Client: A tryptophan sits just ahead of two closely spaced cysteines in my target, OLC1v1028073C3 from Pentapetalae. How does my nanobody meet it?

The target sequence is: MGANVSTWQEPNGSSLPPSQKKPQVIAFHSSAKWKVHFEALKQTSKLIVIDFTASWCGPCRYIEPAIYEFAAKYTDVEFVKIDVDELEDVAEEFGVQAMPTFILIKQGKQLDKIVGAKKEELQKKIEKHRV

The starting nanobody is: EVQLVESGGGLVQPGGSLTLSCAASGSTSLIAAYVWYRQAPGKKRELVAGITKGGRAYIMDSVKGRFTISRDNAKNSVYLQMNSLRAEDTAVYYCAAYLEKPPGSDEGKSYWGQGTLVTVSS

In silico complex, binder last:
Amino acid sequence: MGANVSTWQEPNGSSLPPSQKKPQVIAFHSSAKWKVHFEALKQTSKLIVIDFTASWCGPCRYIEPAIYEFAAKYTDVEFVKIDVDELEDVAEEFGVQAMPTFILIKQGKQLDKIVGAKKEELQKKIEKHRV
Amino acid sequence: EVQLVESGGGLVQPGGSLTLSCAASGSTSLIAAYVWYRQAPGKKRELVAGITKGGRAYIMDSVKGRFTISRDNAKNSVYLQMNSLRAEDTAVYYCAAYLEKPPGSDEGKSYWGQGTLVTVSS
């Protein structure tokens, strides 16, 4: 190894099916917009899965295809992506100390936290809390 | 362009400690984060720790409580303090630098050092 450019490959990026107009995983680039969205979601019974990620996090890129797969499967769950370098205040508020970190929230209450690219554990927790 | 030189690797007994250093030169003002990866023989490269431009440290669960990461901005250097070393920590350790995404930057652009070998063996 010695490449000056990352060797990670993103999955071949076919877009969502033409019949779906909204993004299945919503990325936030503004703390203000996140807070408005989060407060609105507190008024619902929807499970929210927050993916705390960073561009330098290889494991985050590795599990990303699975997150999109879950978003397509669990259409009753809100999937959100937050880059810790962009929204440092949000990452600090949620106590993120490792990546990826997934926080599962319903009506403003944290139900679970998964640290690491643990696909099977994440899926089990989503199944548990989406009901 | 960024050049990274790792140092501090070596042979250490289980339970011992090492400090790895990563000296950066070149266009270091554009660096958003420094990270340490490691790769053991026959295994995939594993993220160990990262530290952002603002100094926020992230430590992966596999080494949490044993490793810490720090930086010295004046020296353009990043350090990985490795304590309570175990045989499974044996690997080549790589420092990498990830750039900020200013307008026109490629997503995911990074620079890598040549690596420093850490061997944990009795």
């Amino acid at each position: 190894m010695g490449a000056n450019v990352s060797t990670w490959q993103e999955p071949n990026g076919s877009s969502l099916p033409p019949s779906q107009k909204k993004p299945q995983v919503i990325a936030f680039h503004s703390s203000a917009k996140w807070k408005v969205h989060f407060e609105a979601l507190k008024q619902t019974s929807k499970l929210i899965v927050i993916d705390f990620t960073a561009s330098w996090c290889g494991p985050c890129r590795y599990i990303e295809p699975a997150i999109y797969e879950f978003a397509a499967k669990y259409t009753d769950v809100e999937f959100v992506k937050i880059d810790v370098d962009e929204l440092e205040d949000v990452a600090e508020e949620f106590g993120v100390q490792a990546m990826p970190t997934f926080i599962l929230i319903k009506q403003g209450k944290q139900l679970d936290k998964i640290v690491g690219a643990k696909k099977e554990e994440l899926q089990k927790k989503i199944e548990k809390h989406r009901v | 362009e960024v050049q990274l030189v790792e140092s501090g690797g070596g042979l250490v007994q289980p339970g011992g400690s090492l400090t790895l250093s990563c000296a950066a030169s070149g266009s270091t003002s554009l660096i958003a984060a420094y990270v340490w990866y490691r790769q053991a023989p026959g295994k995939k490269r594993e993220l160990v720790a990262g530290i952002t431009k603002g100094g926020r440290a992230y430590i992966m669960d596999s080494v949490k409580g044993r490793f810490t990461i720090s930086r010295d901005n004046a020296k353009n250097s990043v350090y990985l303090q490795m304590n309570s070393l175990r045989a499974e920590d044996t690997a080549v350790y790589y420092c990498a630098a990830y750039l900020e995404k200013p307008p026109g930057s490629d997503e995911g652009k990074s620079y890598w050092g040549q690596g420093t070998l850490v061997t944990v063996s009795s």

Consultant: That is target Trp56, numbering each chain sequentially rather than by an antibody scheme. It lies in a loop, and binder Ala33, Val35, Leu47, Tyr58 and Tyr98 gather around it. Every structure and outcome here is a prediction, with no measurement behind it.

Client: How does asparagine in place of Arg56, in the binder's CDR2, alter recognition of the target?

Consultant: Predicted recognition worsens. The arginine forms a salt bridge with target Glu92, which a shorter, neutral side chain cannot keep. That loss may be why the variant has no reliable placement. The start remains the reference, the best design so far, on which each round builds.

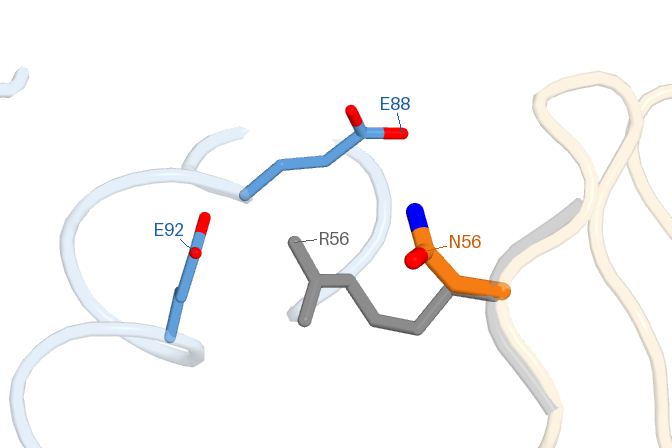
Asparagine in place of binder Arg56, overlaid on the earlier pose near target Glu88 and Glu92, with the old side chain gray, the new one orange and target residues blue. Here and below, any dashes link polar atoms that lie close in one sampled model; a bond that most other predictions lack is treated as absent in the text.

Client: Does lysine in place of Ala32 in CDR1, together with that same asparagine, bring a gain of affinity?

Consultant: Yes, predicted affinity improves greatly, and the pair becomes the reference. Binder Ala32 has no stable contact, whereas lysine hydrogen-bonds to target Ser55 and forms a salt bridge with target Asp85. The binder shifts: its Asn56 bonds to the backbone of target Glu88, its Gly54 backbone bonds to that same glutamate, and its Tyr98 leaves target Ser55. Since asparagine alone does worse, the lysine appears to drive the gain.

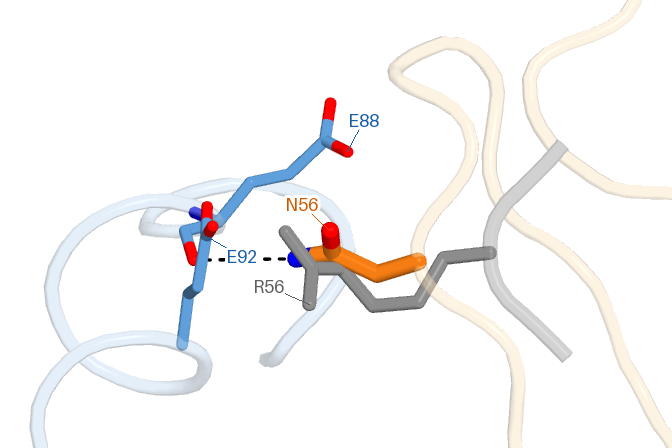
Asparagine in place of binder Arg56, with target Glu88 and Glu92.

Client: Does phenylalanine in place of Tyr58 in CDR2 sacrifice binding strength?

Consultant: Yes, a great deal of predicted strength is lost. The tyrosine lies against target Trp56, Val84 and the stretch from Val96 to Met99. Phenylalanine keeps the ring, yet the variant cannot be placed with confidence. The missing hydroxyl presumably matters, though the contacts do not show why.

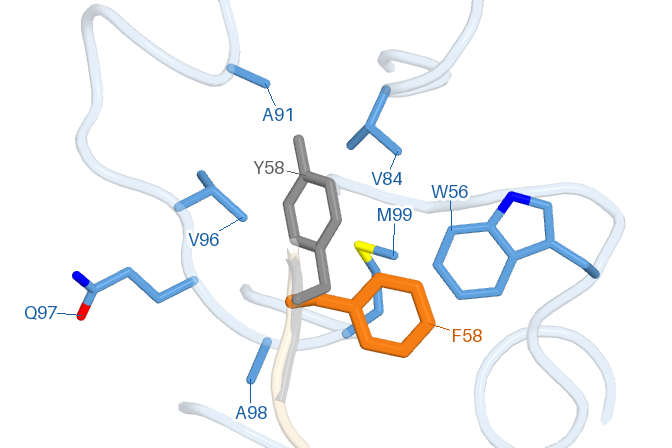
Phenylalanine in place of binder Tyr58, overlaid on the earlier pose near target Trp56, Val84 and Val96 to Met99.

Client: Does lysine in place of Gly50 in CDR2 improve binding?

Consultant: No, it makes predicted binding far worse. The glycine just grazes target Trp56, and with lysine no dependable pose emerges. There is probably too little room beside the indole ring for a long, charged side chain.

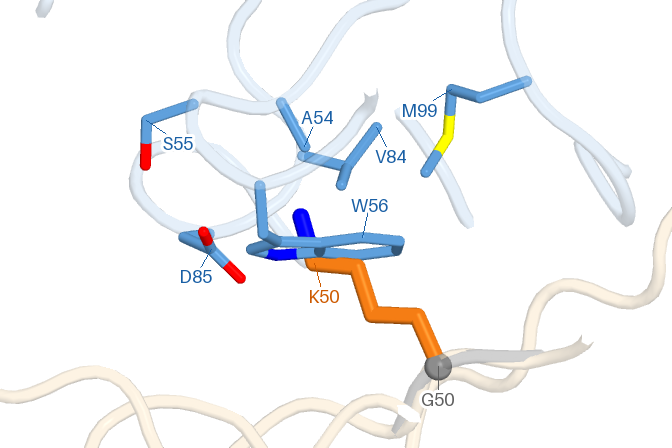
Lysine in place of binder Gly50, overlaid on the earlier pose near target Ser55, Trp56, Val84 and Asp85.

Client: Does binding get worse or better with valine in place of the binder's Asn56?

Consultant: Better, by prediction, and valine joins the reference. The bond to target Glu88 gives way to packing against target Val84, Val96, Gln97, Ala98 and Met99, a mostly nonpolar patch that plausibly suits a compact hydrophobic group. The pose shifts, letting binder Ala57 pair its backbone with those of target Gln97 and Met99. Binder Thr52 trades a bond to target Glu88 for contact with Asp85, while binder Tyr37 loses its bond to the target Trp56 backbone and binder Leu47 leaves target Cys57.

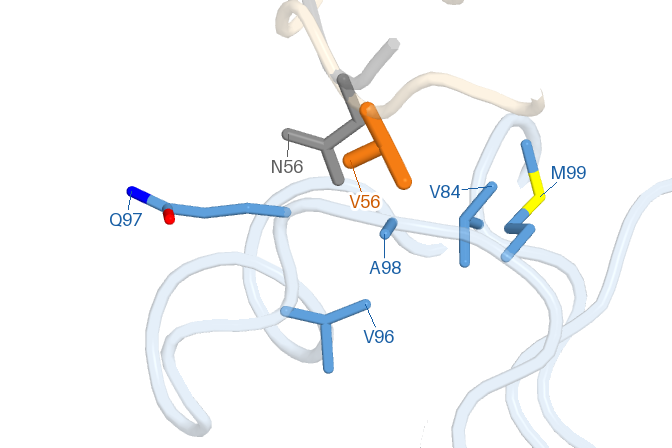
Valine in place of binder Asn56, with the old binder overlaid on the new pose near target Val84 and Val96 to Met99.

Client: How does tryptophan in place of the binder's Val56 alter recognition?

Consultant: Modelled recognition worsens sharply. Valine's fit against target Val84 and Val96 to Met99 is replaced by no convincing pose at all. Both residues are hydrophobic, so I infer that the patch cannot accommodate something as bulky as an indole.

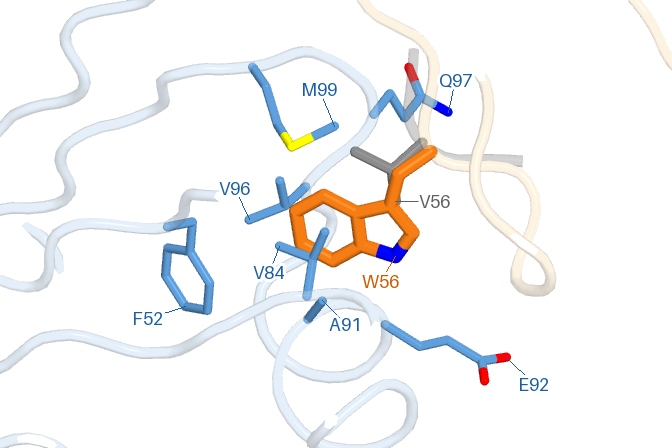
Tryptophan in place of binder Val56, overlaid on the earlier pose near target Phe52, Val84, Val96 and Met99.

Client: Is phenylalanine in place of Tyr111 in CDR3 a gain-of-affinity substitution?

Consultant: No, predicted affinity is about the same. The tyrosine rests on target Val5, while phenylalanine finds no lasting partner, suggesting that this peripheral contact contributes little. The reference keeps tyrosine.

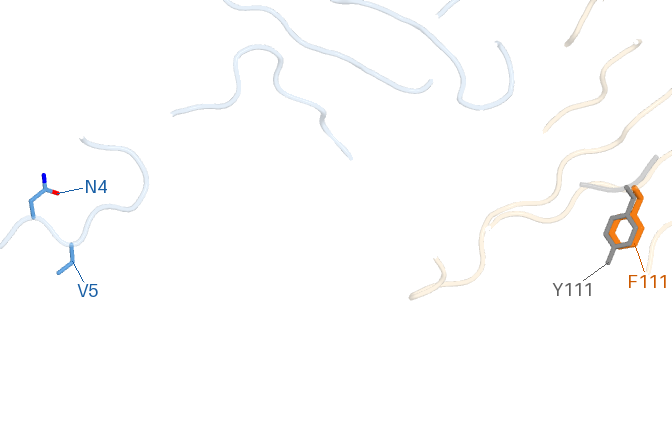
Phenylalanine in place of binder Tyr111, with target Asn4 and Val5.

Client: Does tyrosine in place of Leu99 in CDR3 sacrifice strength?

Consultant: Yes, computed strength falls steeply. The leucine only brushes target Trp8. Tyrosine makes no consistent contact, and the binder shifts. So faint a contact hardly explains the loss, although the larger ring might disturb the loop's shape.

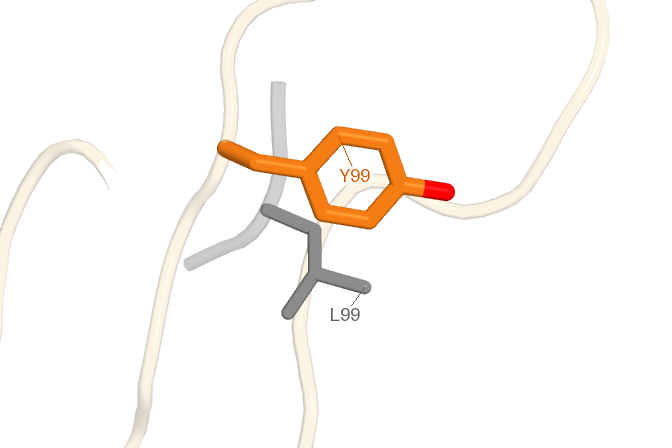
Tyrosine in place of binder Leu99, with no target residue close enough to be drawn.

Client: Does phenylalanine in place of Tyr98, next door in CDR3, improve binding?

Consultant: No, binding is predicted to be worse. Tyrosine touches both Trp8 and Trp56 of the target, and phenylalanine retains only Trp56. The ring seems sufficient for that contact, while the hydroxyl may extend its reach or help orient it.

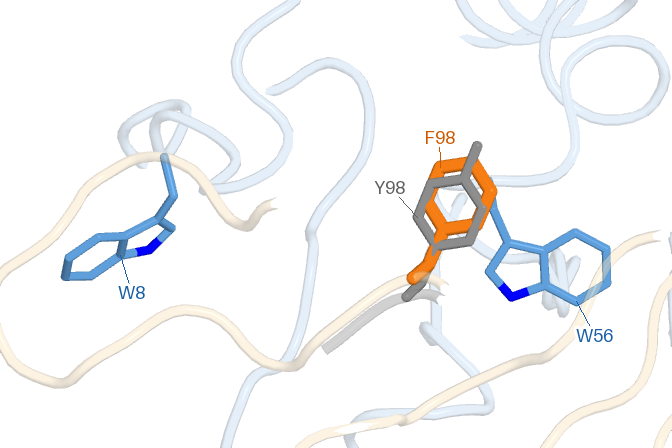
Phenylalanine in place of binder Tyr98, with target Trp8 and Trp56.

Client: Is binding worse or better with methionine in place of Ala33 in CDR1?

Consultant: Far worse, according to the prediction. Alanine's methyl group sits directly against target Trp56, and the methionine variant finds no trustworthy pose. A longer side chain probably crowds the tryptophan, however compatible its chemistry.

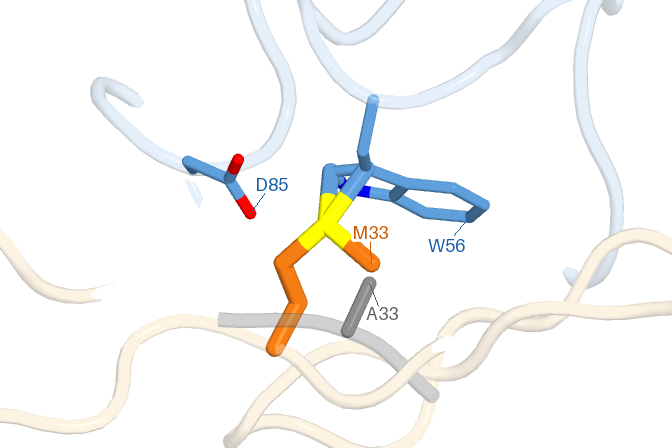
Methionine in place of binder Ala33, with target Trp56 and Asp85.

Client: How is recognition altered by histidine in place of Gly54 in CDR2, plus phenylalanine in place of Tyr111 in CDR3?

Consultant: Predicted recognition becomes much worse. Where glycine skims target Glu88, histidine lies against it and forms a hydrogen bond, but the binder adopts a different pose. Phenylalanine again gives up target Val5. Because that substitution is roughly neutral alone, histidine is the likelier cause. A new hydrogen bond need not compensate for rearranging an interface.

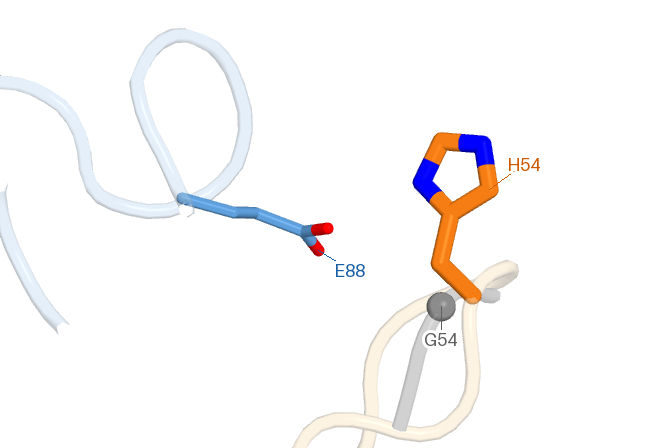
Histidine in place of binder Gly54, with the old binder overlaid on the new pose near target Glu88.

Client: Is glutamate in place of Gly108 in CDR3 a gain-of-affinity substitution?

Consultant: Yes, computed affinity improves, and the reference takes the glutamate. Glycine makes a backbone-to-backbone hydrogen bond with target Trp8, whereas glutamate bonds to target Ser55. Its carboxylate is a good hydrogen-bond acceptor, and an anchor right beside target Trp56 may be worth more than one at the margin.

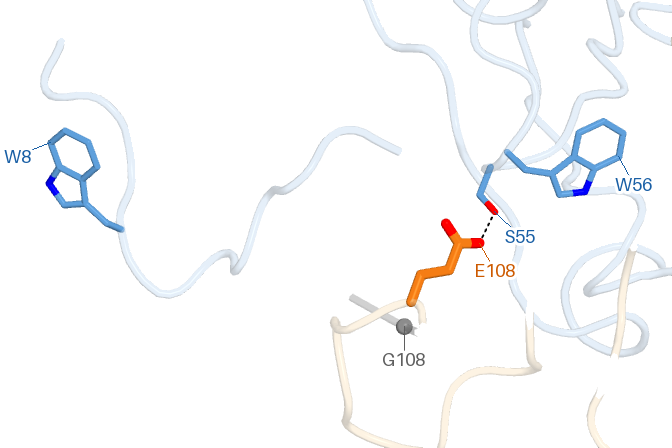
Glutamate in place of binder Gly108, with target Trp8, Ser55 and Trp56.

Client: Does the binder sacrifice strength with glutamate in place of Gly50 and aspartate in place of Glu108?

Consultant: Yes, the predicted loss is large. In the reference, Gly50 lightly touches target Trp56 and Glu108 bonds to target Ser55, but this variant has no credible pose. Crowding at binder position 50 would fit the lysine result there, and aspartate may also be too short to reach the serine. This round cannot separate the two.

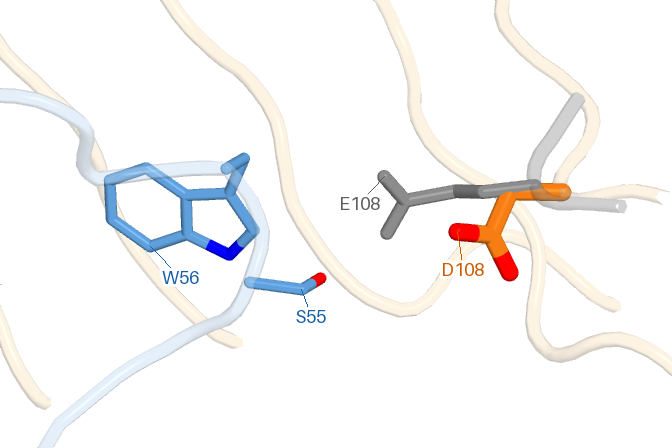
Aspartate in place of binder Glu108, overlaid on the earlier pose near target Ser55 and Trp56.

Client: Does methionine in place of Ala57 in CDR2 improve binding?

Consultant: Yes, modelled binding improves, and methionine is carried into the reference. Both residues make the same backbone hydrogen bonds with target Gln97 and Met99, so the contacts leave the gain unexplained.

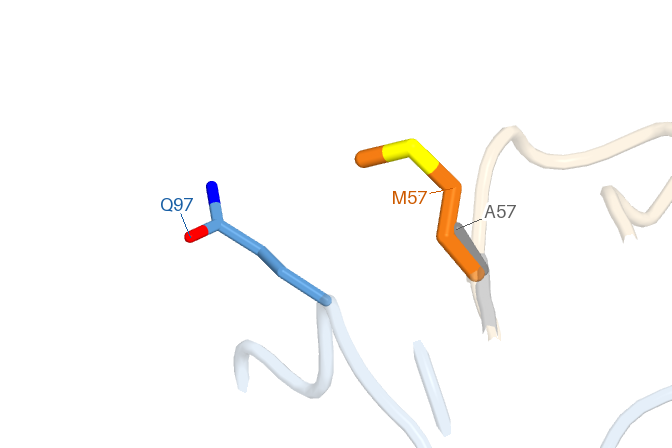
Methionine in place of binder Ala57, with target Gln97.

Client: Does binding get worse or better with valine in place of Thr52 in CDR2?

Consultant: It is expected to get worse. Threonine makes only glancing contact with target Trp56, Val84, Asp85 and Met99. Valine presses more closely on the first three, but binder Lys32 loses its hydrogen bond to target Ser55. Exchanging a hydroxyl for a methyl beside an aspartate may unsettle this polar corner.

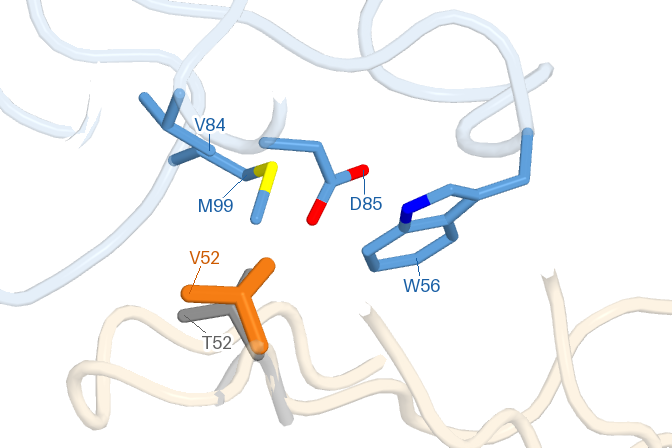
Valine in place of binder Thr52, with target Trp56, Val84, Asp85 and Met99.

Client: How does the binder's recognition change with methionine in place of Tyr58 and asparagine in place of Glu108?

Consultant: Predicted recognition worsens greatly. Binder Tyr58 by now lies against target Trp56, Cys57 and Pro59, and methionine exchanges the Cys57 contact for target Met99. Asparagine still bonds to target Ser55, but binder Lys32 no longer does. Binder Leu47 also lets go of target Trp56 and Pro59, although binder Met60 picks up the proline. Losing the flat ring, the negative charge or both could be responsible.

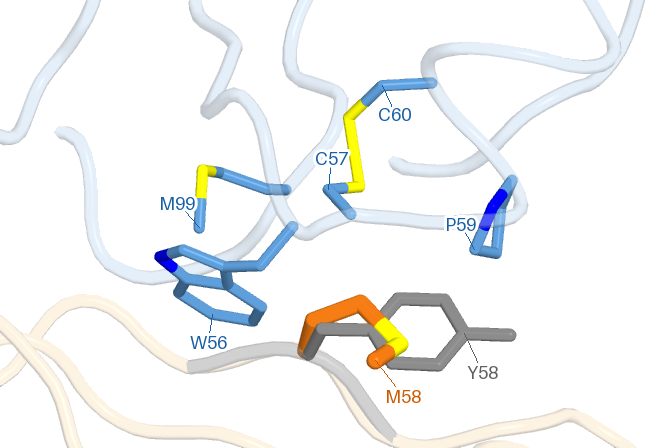
Methionine in place of binder Tyr58, with target Trp56, Cys57, Pro59, Cys60 and Met99.

Client: Which design comes out best overall?

Consultant: The one carrying Lys32, Val56, Met57 and Glu108, which is predicted to bind far better than the start and has a confidently modelled interface. Its sequence is: EVQLVESGGGLVQPGGSLTLSCAASGSTSLIKAYVWYRQAPGKKRELVAGITKGGVMYIMDSVKGRFTISRDNAKNSVYLQMNSLRAEDTAVYYCAAYLEKPPGSDEEKSYWGQGTLVTVSS

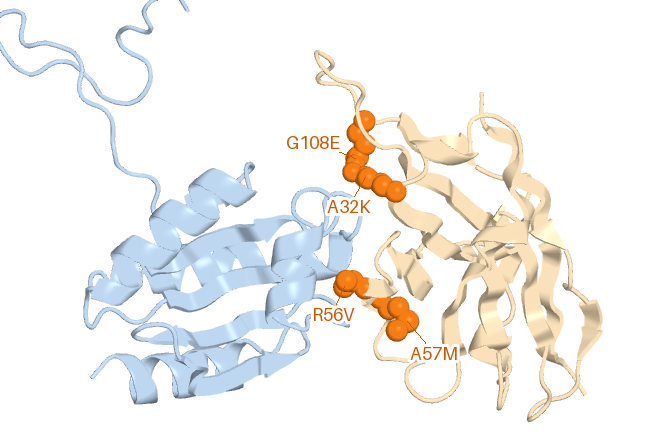
The whole final complex, with the target pale blue, the binder pale orange and side chains that differ from the start as orange spheres.

Client: What does this target want from a binder?

Consultant: The predictions favor a close, nonpolar enclosure for target Trp56. The binder supplies a small Ala33, aliphatic Val35 and Leu47, and tyrosines at 58 and 98, with Leu47 and Tyr58 also covering target Pro59. Against target Val84 and Val96 to Met99, they favor a compact hydrophobic residue, valine, at binder position 56. Backbone pairing from binder position 57 accompanies it, and methionine outranks alanine there. On the polar side, they favor the long, charged binder residues Lys32 and Glu108, both bonding to target Ser55, with the lysine also against target Asp85.

The predictions argue against added bulk at binder positions 33, 50, 54 and 99, tryptophan at 56, and removing the hydroxyl from binder Thr52, Tyr58 or Tyr98.